Reshaping an antibody Fv against an Immunity protein 35 domain

The target is an Immunity protein 35 domain-containing protein from Betaproteobacteria: MTLDLSAAKRLALEYLAEQQAQPGGVPCAIVDSRVVEDNEGWYFAYQSVEFLTTGDINASLVGNWPVFVSRDGLRVGPRRPDKLR

The starting Fv, numbered sequentially along each chain, is: VH: EVQLVESGGGLVQPGGSLRLSCVASGLTLSNSSMSWVRQAPGKGLEWVSAIYGKGGRTYYSDSVKGRFTISRDSSMNTLYLQMDSLRVEDTAVYFCARIKILLKGSSIYLDILLDYWGQGTLVTVSS VL: QSVVTQPPSVSAAPGQKVTISCSGGSFITDDYSVSWYQQLPGTAPKLLIYDNKKRPSGIPDRFSGSKSGTSATLDITGLQTGDEADYYCGTEDRSEASYVFGGGTKLTVL

Backbone model:
Amino acid sequence: MTLDLSAAKRLALEYLAEQQAQPGGVPCAIVDSRVVEDNEGWYFAYQSVEFLTTGDINASLVGNWPVFVSRDGLRVGPRRPDKLR
Amino acid sequence: EVQLVESGGGLVQPGGSLRLSCVASGLTLSNSSMSWVRQAPGKGLEWVSAIYGKGGRTYYSDSVKGRFTISRDSSMNTLYLQMDSLRVEDTAVYFCARIKILLKGSSIYLDILLDYWGQGTLVTVSS
Amino acid sequence: QSVVTQPPSVSAAPGQKVTISCSGGSFITDDYSVSWYQQLPGTAPKLLIYDNKKRPSGIPDRFSGSKSGTSATLDITGLQTGDEADYYCGTEDRSEASYVFGGGTKLTVL
């Protein structure tokens, strides 16, 4: 089974929702203009909603490598792409 | 002007506990990202722990995970490192430092650096 | 376990130039910024260079940094005896939300 971008993004959002529910978690958003794709899948860059909307550096996330989603949907999790957008 | 002053170091036996303090002035710790960095005698710098931003997420090096706890008290404007189950290899000067989060243009991958450092407090773990 | 590597020591005479390298293929890449820290004998480290080449206020321009590929360098020109110190590069490990220092370089001014 091979996902399209829309289905891959849905898996990335589910992953982020699980992370947000943990202690210290904050609302996050995928930054669509920075999504990267390679032959293995998609890399969904994200950041805290508060930082994206207000610019408050103290609200920003550190350690936020994109959520990678493989084309078959079986691998979902943080992964550094070869190129950042 | 930012100033960081560590205290609480001393001599302790293996298996013991110690709590380090870092009193800050010129910055508000409840909103600040902070780190502990240690240096064993004659050795290089080793990152130990960090607490990030107003959300207060904490991270630890593998060498101290499960034994050390970083925390802060906004009413005292003080950063703490609770050190339990101390080992001889924990012997070091412990520095607190401010993590500066660097905004680089439009990037969402922010960089960090350690721009202000305290003078350190010595912890000696020995029988 | 990735390591950030520096030469253990360098030396030169007063007035000369030294270059201190910092490399670590998994940490020092185009998407990570490198900082440099100076630790004078018996003192705390202080920030010397950040964002690869920027100097904080009060750091003279005879200290300069650069980064290319997986390597960063600190250049010190017009060496003074007061520059005798340990120098550390450092960079973020974004995967672990942590910080990594190089092993340090002892500069001796002869």

All structures and changes in binding described here come from prediction, not measurement.

Q: Trial 1 makes the substitutions VH Y52F, K54S and I101T. In CDR-H2, Y52 rests against target V62, while K54 forms salt bridges with target E50 and D56, lies along N58 and A59, and hydrogen-bonds to N58 backbone to backbone. I101, in CDR-H3, contacts target I57. How does the variant compare with the start?

A: It ranks far worse, with no reliable binding pose. Losing the lysine's charge beside acidic residues is a plausible cause, though the lost tyrosine hydroxyl and the more polar threonine could also matter. The start remains the current lead.

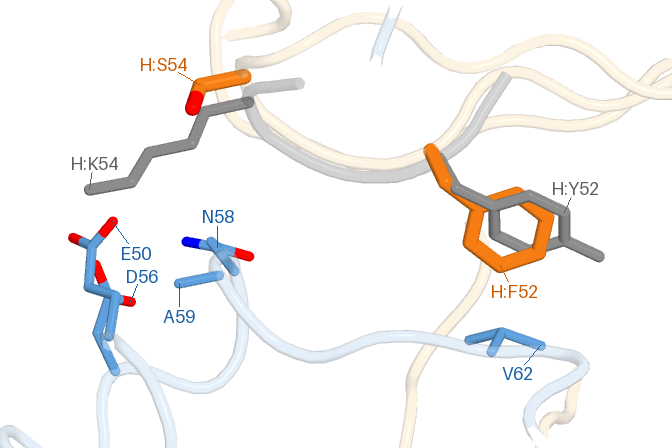
VH K54S and Y52F, overlaid on the earlier pose near target E50, D56, N58, A59 and V62, with old side chains gray, new ones orange and target residues blue. Only one of the repeated predictions is pictured each time, with dashes for its possible hydrogen bonds; a bond that most other predictions lack is treated as absent in the text.

Q: Trial 2 combines VH L103Y with VL R94E and S95D. L103, in CDR-H3, grazes target F51 and I57. In CDR-L3, R94 lies against target G63 and W65, and S95 hydrogen-bonds to W65. What happens?

A: The calculation strongly disfavors it and cannot place the antibody with confidence. The sharp swing toward negative charge in CDR-L3 may contribute, but no substitution is tested alone.

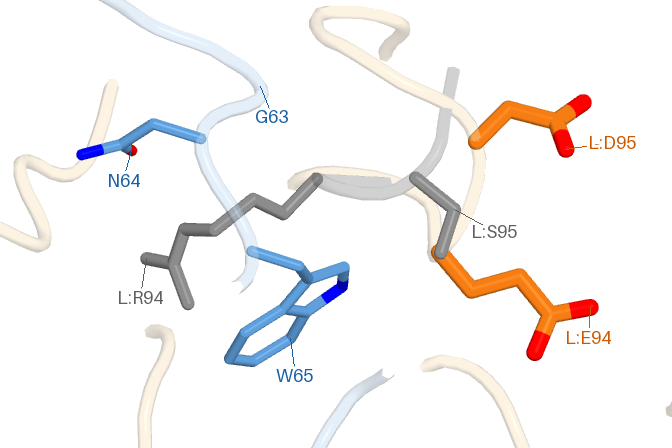
VL R94E and S95D, overlaid on the earlier pose beside target G63, N64 and W65.

Q: Trial 3 brings VH N31L, R57T and L103I. N31, in CDR-H1, brushes target N58; R57, in CDR-H2, meets target G24; and L103 lightly contacts target F51 and I57. How does it rank?

A: Far worse, and the pose is uncertain. These modest contacts do not explain so large a drop.

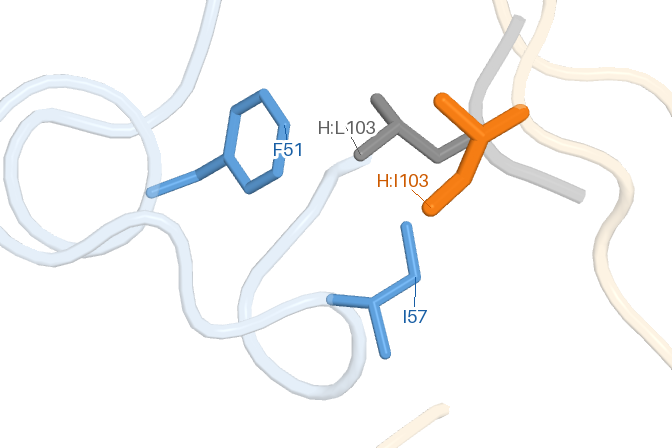
VH L103I next to target F51 and I57.

Q: Trial 4 alters CDR-H2 with VH Y52N, G53P and R57N. The original residues respectively lean on target V62, skim N58 and touch G24. What is the effect?

A: The variant ranks much worse and has no dependable pose. Proline may restrict a backbone that glycine leaves flexible, and asparagine offers target V62 less nonpolar surface than tyrosine does.

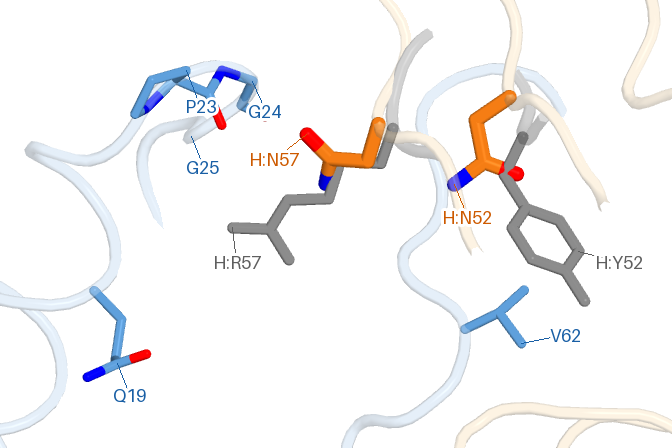
VH R57N and Y52N, overlaid on the earlier pose near target P23, G24, G25 and V62.

Q: Trial 5 introduces VH R57W, S107Y and I108L. R57 contacts target G24. In CDR-H3, S107 just reaches target R34, while I108 nestles among target V31, R34, A45, Y46 and Q47 and makes backbone hydrogen bonds with Q47 and N64. How does this set fare?

A: It is heavily disfavored, and the modelled placement is unreliable. The added aromatic bulk, or leucine's different branching, may not suit the starting arrangement.

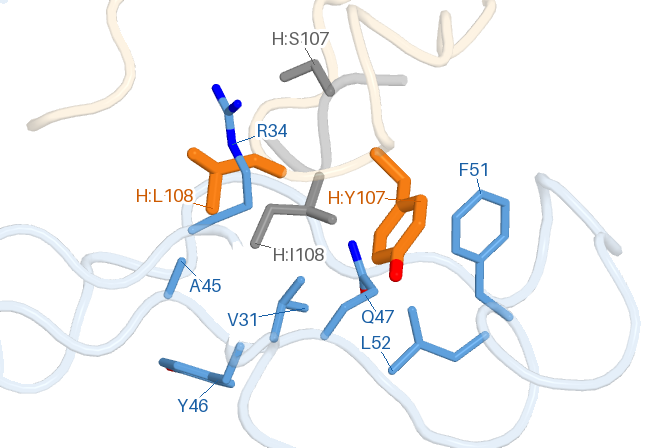
VH I108L and S107Y near target V31, R34, A45, Y46 and Q47.

Q: Trial 6 pairs VH Y109M with VL E92S. Y109, in CDR-H3, sits against target N64, W65, P66 and L84, and E92, in CDR-L3, marginally contacts target V62 and G63. Where does the pair rank?

A: It ranks worse. Methionine keeps target N64 and W65 but loses P66 and L84, and the serine makes no steady contact. VH R57 also leaves target G24, and VL T29 and D31 lose their hydrogen bond and salt bridge, respectively, to target R80. A flexible methionine probably covers this surface less well than a broad ring, although E92S may share the cost.

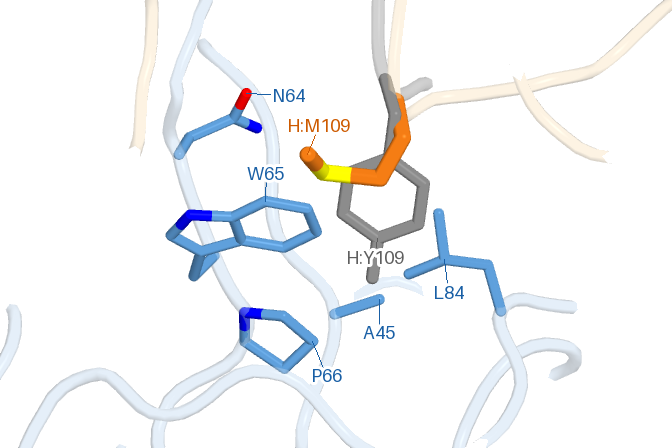
VH Y109M beside target N64, W65, P66 and L84.

Q: Trial 7 tests VH R57K with VL D31K and S95W. R57 touches target G24; D31, in CDR-L1, forms a salt bridge with target R80 and contacts L84; and S95 hydrogen-bonds to target W65. What follows?

A: The ranking is essentially unchanged, and the current lead stays. Neither lysine holds a steady contact, but the tryptophan spreads over target W65, P66, R80 and P81, with a backbone hydrogen bond to W65. VL E96 takes over pairing with target R80, and VH Y59 hydrogen-bonds to the backbone of target V62. Meanwhile VH I108 loses its backbone bonds to target Q47 and N64, and VH Y109 leaves N64. Gains and losses appear to cancel.

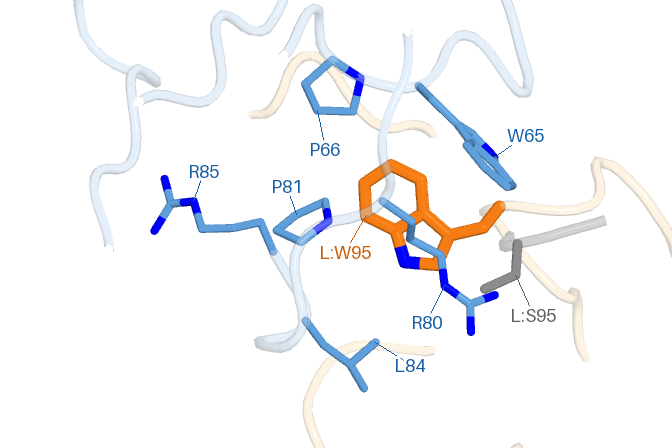
VL S95W near target W65, P66, R80 and P81, with the old binder overlaid on the new pose.

Q: Trial 8 makes VH N31D, S33D and Y109T. In CDR-H1, N31 grazes target N58 and S33 has no steady partner. Y109 covers target N64, W65, P66 and L84. How does the calculation respond?

A: It strongly disfavors the variant and settles on no trustworthy pose. Threonine's small size fits the idea that position 109 needs a broad side chain, but the added negative charges are another possible cause.

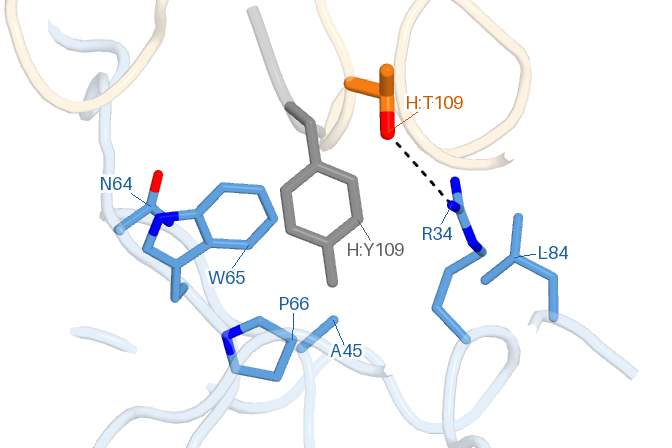
VH Y109T near target N64, W65, P66 and L84.

Q: Trial 9 consists of VL D31N and S95Q. D31 pairs with target R80 and touches L84, while S95 hydrogen-bonds to target W65. What do the amides do?

A: The design ranks far worse, with its pose in doubt. Asparagine cannot form the salt bridge, yet trial 7 gives that up without a net penalty. Perhaps the difference is that glutamine cannot supply tryptophan's compensating surface.

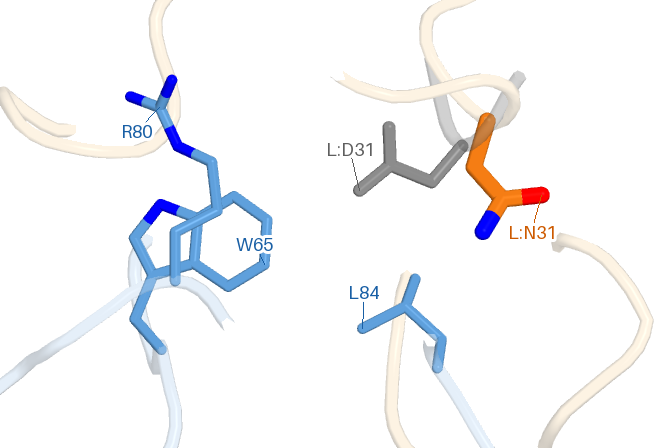
VL D31N beside target W65, R80 and L84.

Q: Trial 10 joins VH S106V to VL D31Y and A97V. S106, in CDR-H3, hydrogen-bonds to target R34 through both backbone and side chain. D31 contacts target R80 and L84, and A97, in CDR-L3, skims target V62 and G63. What is the result?

A: A much worse ranking, without a credible pose. Valine lacks serine's hydroxyl and tyrosine lacks aspartate's charge, so polar contacts with the target's arginines may suffer together.

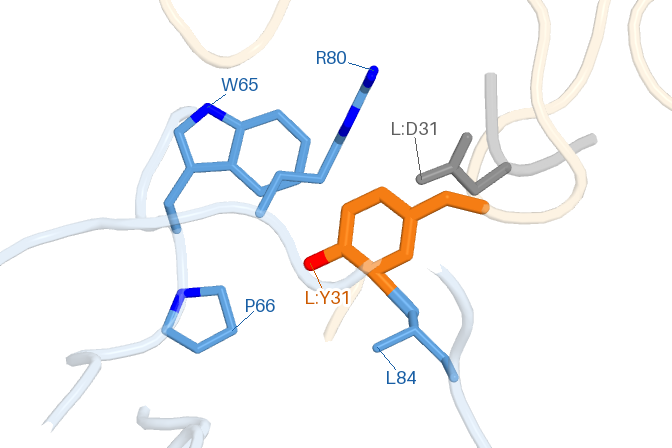
VL D31Y near target W65, P66, R80 and L84.

Q: Trial 11 applies VH Y52N and Y59F in CDR-H2. Y52 rests on target V62, which Y59 only brushes. How does this compare with the current lead?

A: It ranks far worse, and no placement is convincing. Removing a ring at 52 and a hydroxyl at 59 may leave the stretch around target V62 poorly held.

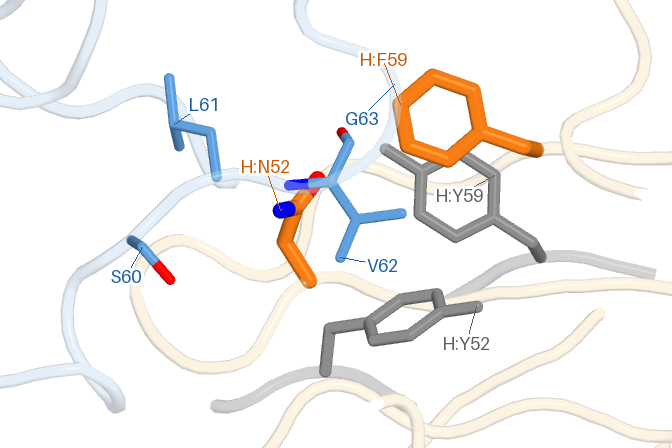
VH Y52N and Y59F along target S60, L61, V62 and G63.

Q: Trial 12 uses VH Y52F and Y59L with VL R94T. The tyrosines flank target V62, Y52 more closely, and R94 lies on target G63 and W65. What comes of it?

A: The calculation disfavors it by a wide margin, leaving the pose unresolved. Every variant lacking VH Y52 has now dropped sharply, even with the ring retained. That suggests tyrosine suits the site, though it is never replaced alone.

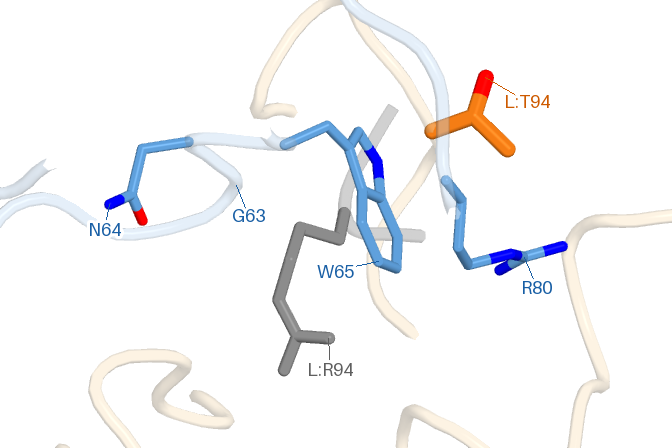
VL R94T near target G63, N64, W65 and R80.

Q: Trial 13 combines VH N31T and S107T with VL R94E. N31 and S107 lightly touch target N58 and R34, respectively, and R94 contacts target G63 and W65. Which way does the ranking go?

A: It is far worse, with no secure pose. The charge reversal is the largest chemical change, but the threonines could alter loop shape, and the contacts cannot separate these effects.

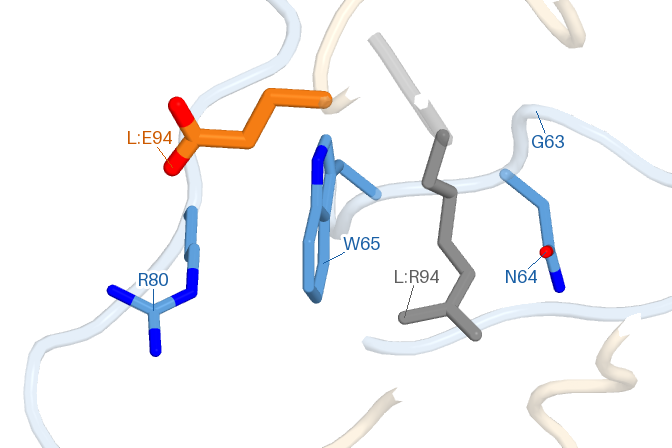
VL R94E, overlaid on the earlier pose near target G63, N64, W65 and R80.

Q: Trial 14 takes VH R57N and S106D with VL R94E. R57 meets target G24, S106 hydrogen-bonds to target R34, and R94 leans on target G63 and W65. How is it judged?

A: This set is strongly disfavored, and its placement is doubtful. Aspartate could in principle pair with target R34, but any such gain is evidently not enough in this combination. The cause remains unclear.

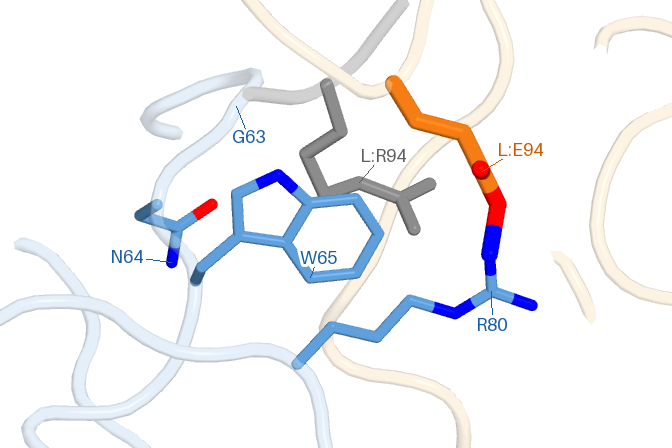
VL R94E beside target G63, N64, W65 and R80.

Q: Trial 15 introduces VH G55Y and L103Y. G55, in CDR-H2, scarcely reaches target G24, and L103 grazes target F51 and I57. What do the tyrosines do?

A: The variant ranks better and becomes the current lead. VH Y55 lies against target V26 and A59 and hydrogen-bonds to E50, while VH Y103 rests on target F51. VH N31 settles against target N58, and VH K54 closer to target E50. Lost are the K54 salt bridge to target D56, the VH R57 contact with target G24 and the VH Y109 contact with target N64. The rings probably fill underused space. L103Y also appears in trial 2, so it is no guarantee of a gain.

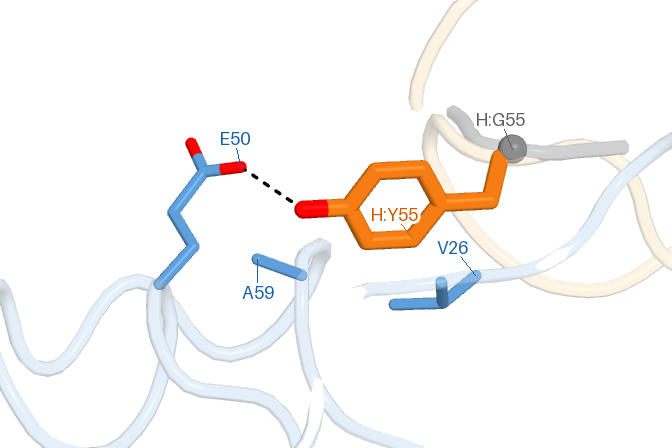
VH G55Y with target V26, E50 and A59.

Q: Trial 16 adds VH G53H and I108T to the new lead. G53 sits at the fringe of target N58, and I108 contacts target V31, A45 and Q47. How does it fare?

A: It ranks much worse, and the pose is no longer dependable. As with proline earlier, position 53 may not accommodate a side chain. Threonine also offers less nonpolar surface to the patch that I108 occupies.

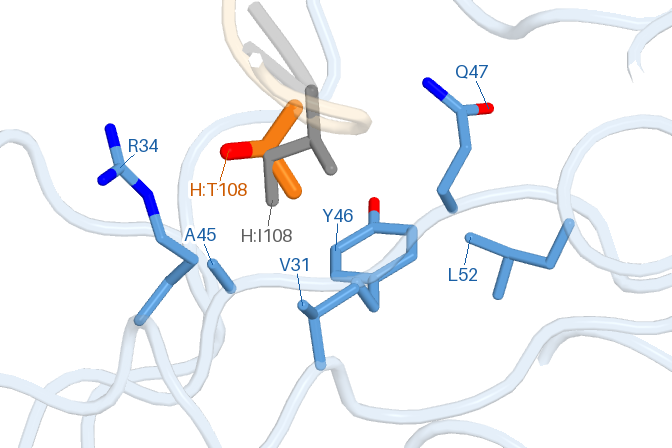
VH I108T near target V31, A45 and Q47.

Q: Trial 17 makes VH Y103R and I108D with VL R94E. Y103 lies on target F51, I108 on target V31, A45 and Q47, and R94 on target G63 and W65. What is the outcome?

A: The calculation strongly favors it, and all these substitutions pass into the current lead. The pose shifts. VH R103 keeps contact with target F51, VH D108 hydrogen-bonds to target S33, and VL E94 lies against target R80 with a backbone hydrogen bond to W65.

VH Y109 moves from target P66 and L84 to R34 and R85, VH S106 loses its backbone bond to target R34, and VH Y59 bonds to the backbone of target V62. Target R85 is now held by acidic binder residues, although VH K104 brings a like charge close. The added acids plausibly suit this arginine-rich surface. Since R94E accompanies large drops in trials 2, 13 and 14, its value likely depends on its partners and the new pose.

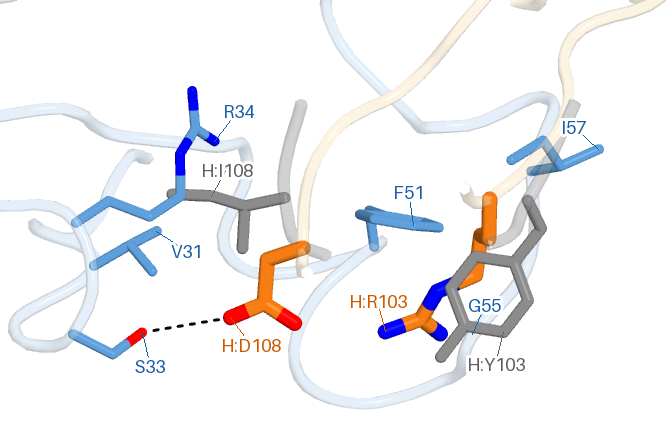
VH I108D and Y103R near target V31, S33, R34 and F51, with the old binder overlaid on the new pose.

Q: Trial 18 tries VH Y109L and VL S95D. Y109 now contacts target R34 and R85, and S95 skims target G63 and W65. How does the pair compare?

A: It ranks worse, so the current lead stands. VL D95 gains a salt bridge with target R80 and a backbone hydrogen bond to W65. The leucine, however, keeps only target R34, and target R85 loses its backbone hydrogen bond with VH L110 and its salt bridge with VH D111. Even with VH K104 no longer near that arginine, the trade is unfavorable, suggesting that the tyrosine helps keep R85 in place.

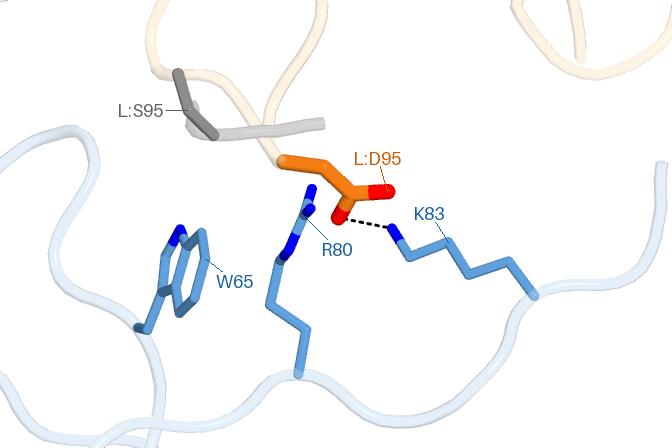
VL S95D near target W65, R80 and K83.

The best design is that of trial 17, which ranks far better than the start and has a confidently predicted interface. It carries VH G55Y, L103R and I108D and VL R94E: VH: EVQLVESGGGLVQPGGSLRLSCVASGLTLSNSSMSWVRQAPGKGLEWVSAIYGKYGRTYYSDSVKGRFTISRDSSMNTLYLQMDSLRVEDTAVYFCARIKILRKGSSDYLDILLDYWGQGTLVTVSS VL: QSVVTQPPSVSAAPGQKVTISCSGGSFITDDYSVSWYQQLPGTAPKLLIYDNKKRPSGIPDRFSGSKSGTSATLDITGLQTGDEADYYCGTEDESEASYVFGGGTKLTVL

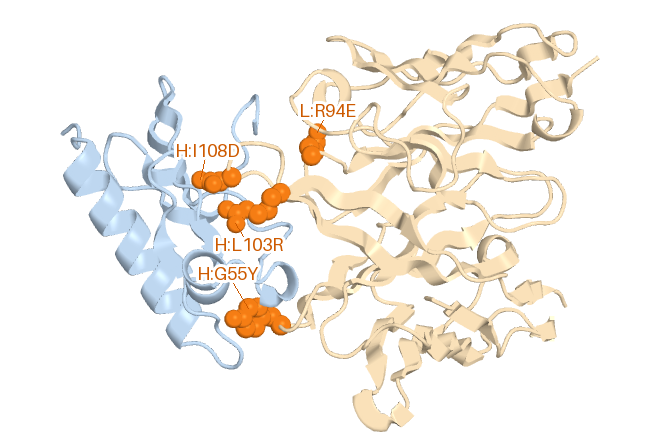
The final complex, with the target pale blue, the binder pale orange and side chains that differ from the start as orange spheres.

The predictions favor a binder that surrounds target R85 with acidic and aromatic side chains. VH D111 and VL E92 and E96 form salt bridges with it, VH Y109 and VL Y32 lie against it, and VH L110 adds a backbone hydrogen bond. Nearby, VL E94 suits target R80 and W65, and VH D108 gives target S33 a polar partner, though these are favored only as a set with VH R103.

Around target E50, N58 and A59, the favored side chains are a lysine at VH 54 and a tyrosine at VH 55. Tyrosines at VH 52 and 59 hold target V62. Target F51 and I57 take side chains with substantial nonpolar length, supplied by VH R103, L110 and I101.

The calculations argue against replacing VH Y52 or Y109, or putting a side chain at VH G53, with the caution that each was tested alongside other substitutions. They also disfavor gaining a salt bridge to target R80 at the expense of the hold on R85.